How can a small helical protein get a grip on a row of β-strands, where glycines leave backbone exposed and polar side chains lie among greasy ones? That was the problem posed by this site on the afimbrial adhesin AFA-III from Escherichia coli. Every structure and binding effect I describe was computed, and none was measured.

Here is the target: HHHHHHGLVPRGSEECQVRVGDLTVAKTRGQLTDAAPIGPVTVQALGCNARQVALKADTDNFEQGKFFLISDNNRDKLYVNIRPMDNSAWTTDNGVFYKNDVGSWGGTIGIYVDGQQTNTPPGNYTLTLTGGYWAKDNKQGFTPSGTTGTTKLTVT

And here is the starting minibinder, 85 residues long: MSSSSSEEYKKKLEKLEKLLNEIEEILEEKREEIEELEEEEKESIKSFFSSFKLVYKMFKADEDYAVSNLDSLREQLLIFKEYLQ

Its second and third helices lay across the target's strands, while the first helix and the following loop reached target L8. Each step mutated the current lead and was compared with it.

## Step 1: S72P

With S72P in place, the binder was predicted to bind about the same. Binder S72, in helix 3, had rested against target D22 and hydrogen-bonded to its backbone. Proline has no hydroxyl for that bond and can strain a helix, but its placement was too uncertain to interpret. The starting design remained the lead.

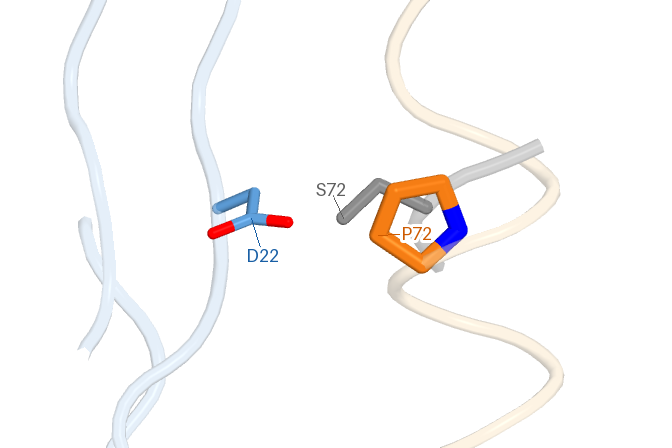
S72P near target D22, with the old side chain gray, the new one orange and target residues blue. Only one of the repeated predictions is pictured each time, with dashes for its possible hydrogen bonds; only those that persist from model to model count as bonds in the text.

## Step 2: L77I+I79D

Set against the current lead, L77I+I79D was far superior in predicted binding. Both positions lay in helix 3, and residue 77 made no lasting target contact in either form. Binder I79 had leaned on target R19, whereas aspartate answered the arginine's positive charge with a salt bridge.

That pairing is the likeliest explanation, although neither mutation was tested alone. Other contacts moved too: binder F48 exchanged target V43 for L46 and W105, and binder S44 and S72 lost their hydrogen bonds to target backbone. Both mutations were carried forward.

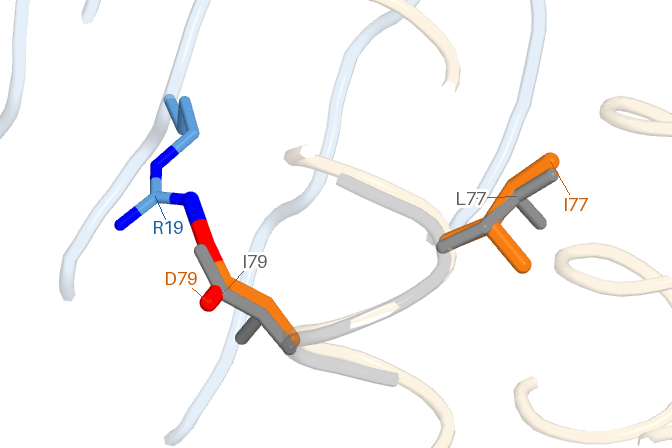
L77I+I79D with target R19, the old binder overlaid on the new pose.

## Step 3: E40D+S44A

For E40D+S44A, the computed verdict was strongly favorable. In helix 2, binder E40 had only grazed target N49. The shorter aspartate settled against target N49 and S104, hydrogen-bonding to both the backbone and side chain of the serine. Residue 44 made only glancing contact as either serine or alanine, though alanine generally favors a helix.

Binder Q76 also gained a hydrogen bond to target Q44. A better fit to the polar loop may have helped, but I cannot divide the credit between the mutations. The pair joined the lead.

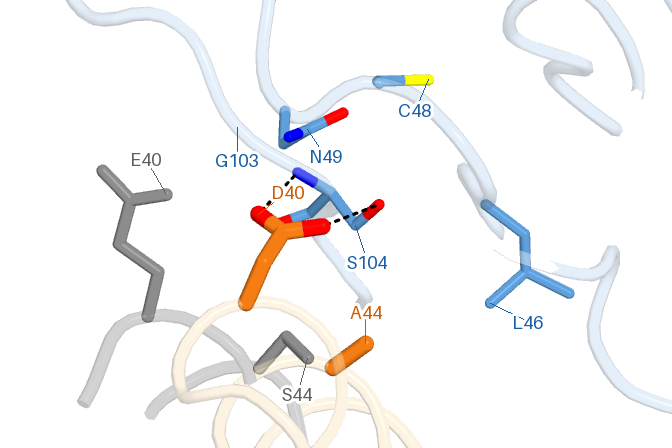
E40D+S44A among target L46, C48, N49, G103 and S104.

## Step 4: F52L

F52L was predicted to bind more tightly. Binder F52, in helix 2, had lain against target Q44, while leucine kept no consistent contact and the pose shifted. Binder E41 left target L8, settled on L46, and hydrogen-bonded to S104 and the backbone of G47. Binder D40 gave up its bond to the S104 side chain.

Perhaps removing the ring let the helix seat more comfortably, so that the benefit arose away from the mutation. This variant became the current lead.

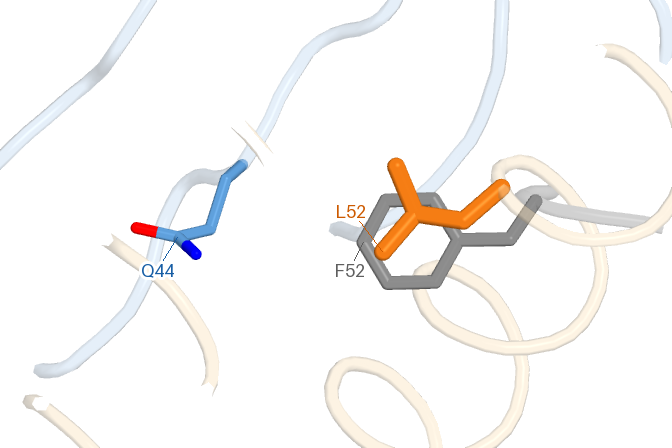
F52L beside target Q44.

## Step 5: N69L

With N69L, modelled binding stayed about level. Binder N69, in helix 3, had hydrogen-bonded to the backbone of target T24. Leucine instead nestled against target V25, G39 and P40, while binder M58 lost P40 and binder Y65 lost V25. New nonpolar packing may simply have offset what was surrendered. The lead kept its asparagine.

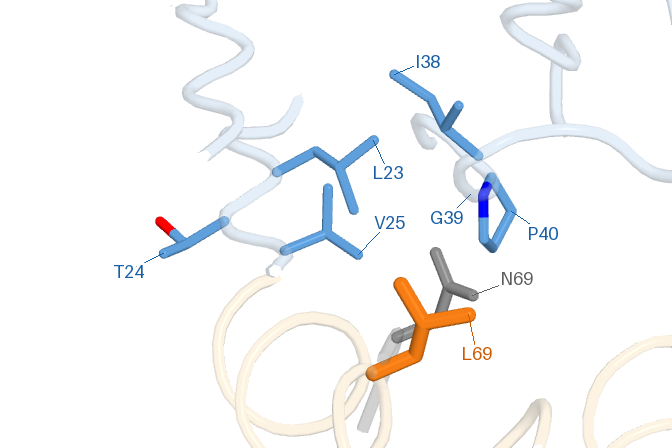
N69L near target T24, V25, G39 and P40, the old binder overlaid on the new pose.

## Step 6: E38D+L84I

E38D+L84I was essentially indistinguishable from the lead in predicted binding. Binder loop residue 38 just brushed target N49 with either acid. Near the end of helix 3, isoleucine sat more closely against target L8 than L84 had, and binder Y83 picked up target P10. Extra contact at this edge apparently counted for little, and neither mutation was kept.

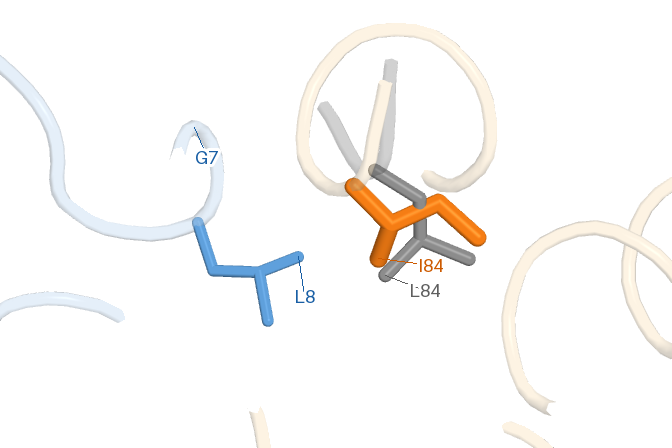
L84I beside target G7 and L8.

## Step 7: I45M+L84M

The computed verdict on I45M+L84M was neutral. Binder I45, in helix 2, had skimmed target L8 and L46, and the longer, flexible methionine made fuller contact with both. M84 stayed as peripheral as the leucine it replaced. The added packing brought no evident advantage, so the lead stood.

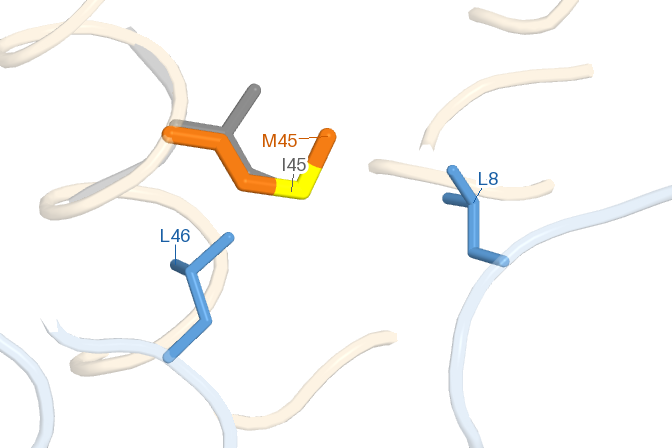
I45M with target L8 and L46.

## Step 8: D40E+F48Y

D40E+F48Y was expected to bind much like the current lead. In helix 2, tyrosine covered target V43, Q44 and G106 just as phenylalanine had. Glutamate at 40 lost the aspartate's contacts with target N49 and G103 and its bond to the S104 backbone, while binder E38 gained a hydrogen bond to N49.

This tempers our reading of step 3: aspartate fitted the loop more closely, but was dispensable in this combination. Neither mutation was adopted.

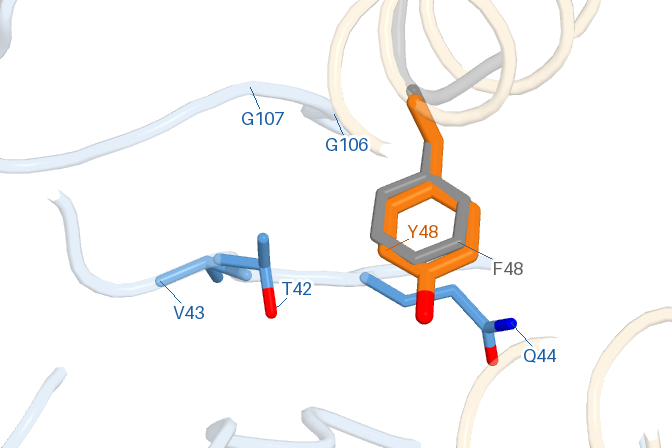
F48Y against target T42, V43, Q44, G106 and G107.

## Step 9: E38D+A44L

With E38D+A44L, predicted binding was far worse. Binder residue 38 lost its faint touch on target N49. A44 had by now tucked against target S104 and W105, whereas leucine lay against L46 and W105. The pose shifted, and binder E41 lost its hydrogen bonds to target G47 and S104.

Since E38D had been tolerated in step 6, I suspect the leucine, which may have been too bulky where helix 2 ran close to the target. The pair was dropped.

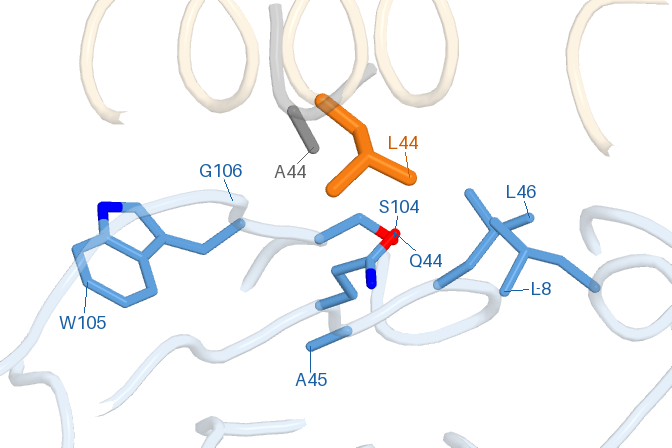
A44L among target A45, L46, S104, W105 and G106.

## Step 10: E38T+L84V

Compared with the lead, E38T+L84V showed about equal modelled binding. Threonine in the binder's loop made no persistent target contact, and valine at 84 only brushed target L8. Both replaced residues that had scarcely engaged the target, which probably explains the tolerance. The lead was unchanged.

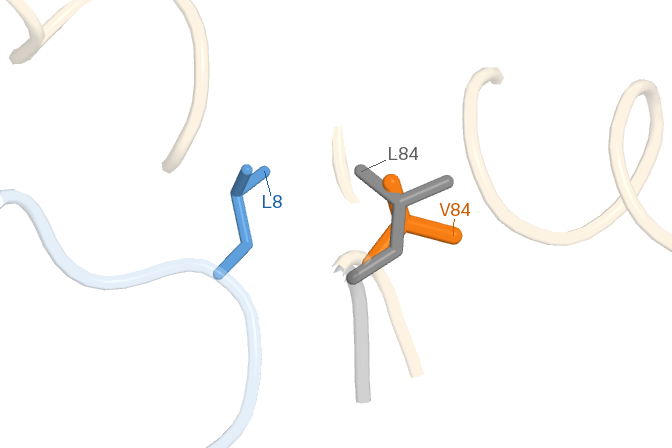
L84V near target L8.

## Step 11: L37M+F80W

For L37M+F80W, the prediction was unfavorable. Methionine in the binder's loop preserved the contact L37 had made with target L8. In helix 3, however, binder F80 had rested on target L46, and tryptophan only grazed Q44. The larger ring may not have fitted that hydrophobic spot, though it was never tested alone. Both mutations were set aside.

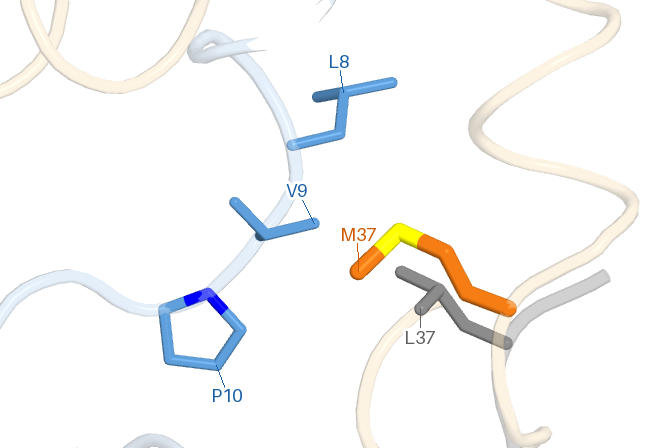
L37M near target L8, V9 and P10.

## Step 12: K30D+L84Y

K30D+L84Y was predicted to bind far more loosely. Residue 30, in helix 1, had no stable target contact before or after. Tyrosine at 84 moved from the fringe onto target L46, while binder Y83 lost target L8 and binder S68 lost target T24.

Isoleucine, methionine and valine had all been tolerated at 84, so an aromatic ring may have crowded its neighbors. Alternatively, the charge reversal at 30 may have unsettled the binder itself. The lead took neither mutation.

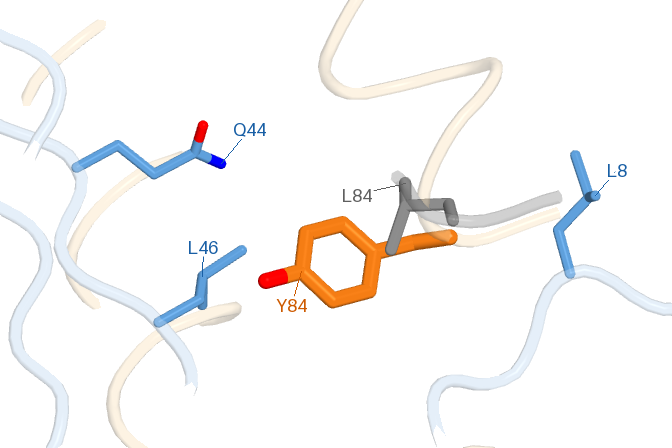
L84Y with target L8, Q44 and L46.

## Step 13: Y65M+N69F

With Y65M+N69F, computed binding fell sharply. In helix 3, binder Y65 had covered target L23 and V25, while methionine only skimmed K27. Phenylalanine at 69 reached target L23 but gave up the bond to the T24 backbone, and binder S68 also lost T24.

Step 5 had sacrificed that bond, and the Y65 contact with V25, without a net cost. Removing the tyrosine ring altogether, adding bulk at 69, or both therefore seem likelier causes. The pair was discarded.

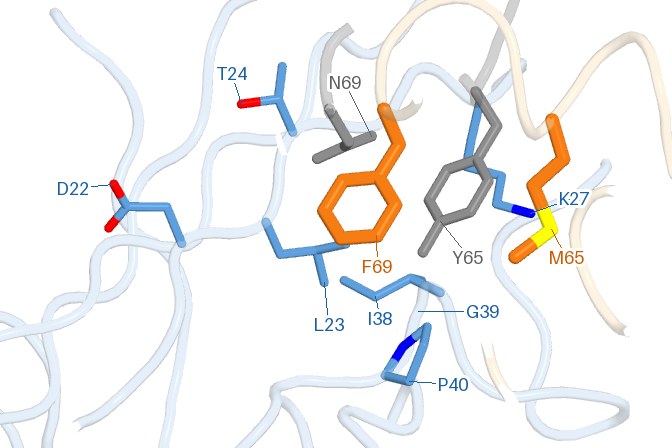
Y65M+N69F near target L23, T24, K27 and P40.

## Step 14: E41Q+Y83F

Set beside the lead, E41Q+Y83F was inferior in predicted binding. In helix 2, glutamine preserved the contacts of binder E41 with target L46, G47 and S104, but lacked its charge. In helix 3, F83 still lay on target L8 and L46, but the backbone-to-backbone bond with target G7 disappeared.

That bond did not involve the tyrosine hydroxyl, so its loss suggests a small repositioning. The contacts do not settle which mutation mattered, and neither was retained.

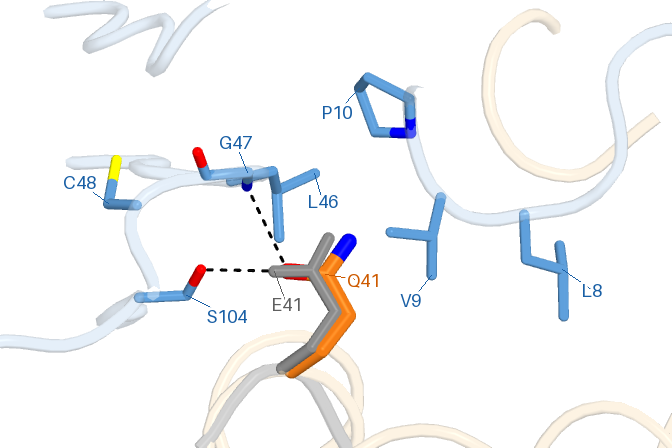
E41Q among target L8, L46, G47 and S104.

## Step 15: E33N+E82Q

The computed verdict on E33N+E82Q was neutral. Residue 33, in helix 1, just brushed target L8 in both forms. Binder E82, in helix 3, had touched and hydrogen-bonded to target H6, and glutamine let go of it. That interaction apparently contributed little, and the lead stayed as it was.

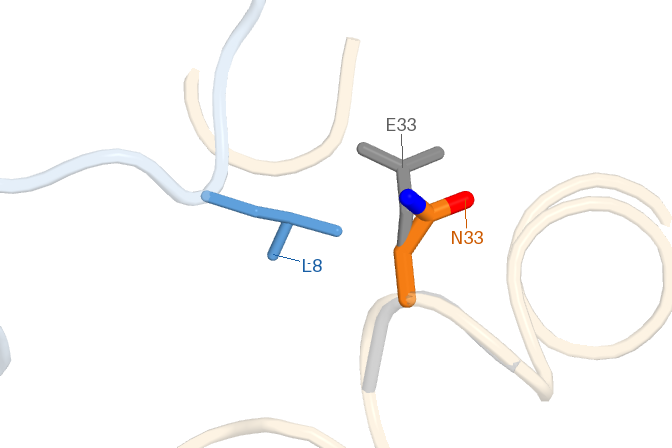
E33N near target L8.

## What the target wants

The best design was the lead from step 4, carrying E40D+S44A+F52L+L77I+I79D. It had a confidently modelled interface and was predicted to bind far better than the start.

Here is its sequence: MSSSSSEEYKKKLEKLEKLLNEIEEILEEKREEIEELEEDEKEAIKSFFSSLKLVYKMFKADEDYAVSNLDSLREQILDFKEYLQ

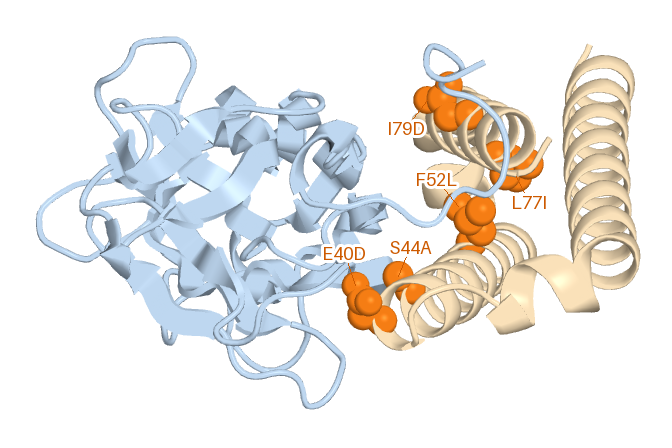
The final complex, with the target pale blue, the binder pale orange and side chains that differ from the start as orange spheres.

The predictions favored a binder whose second helix sat close to the target, with a small residue at 44 against target S104 and W105, and leucine over phenylalanine at 52. Acids at binder 40 and 41 met the target's polar loops, and phenylalanine or tyrosine at 48 covered the strands. Along helix 3, they favored aspartate at 79 opposite target R19, Y65 over target L23 and V25, and F80 and Y83 on target L46. Apart from F52L, these preferences were inferred from paired mutations.

Binder positions 33, 38 and 82 were forgiving, as was 84 among aliphatic residues. Target H6, G7 and L8 appear to belong to a purification tag and its linker, so contacts there may not carry over to the natural protein. Above all, the predictions argued for caution with bulk: leucine at 44, phenylalanine at 69, tryptophan at 80 and tyrosine at 84 each appeared in a variant expected to bind worse.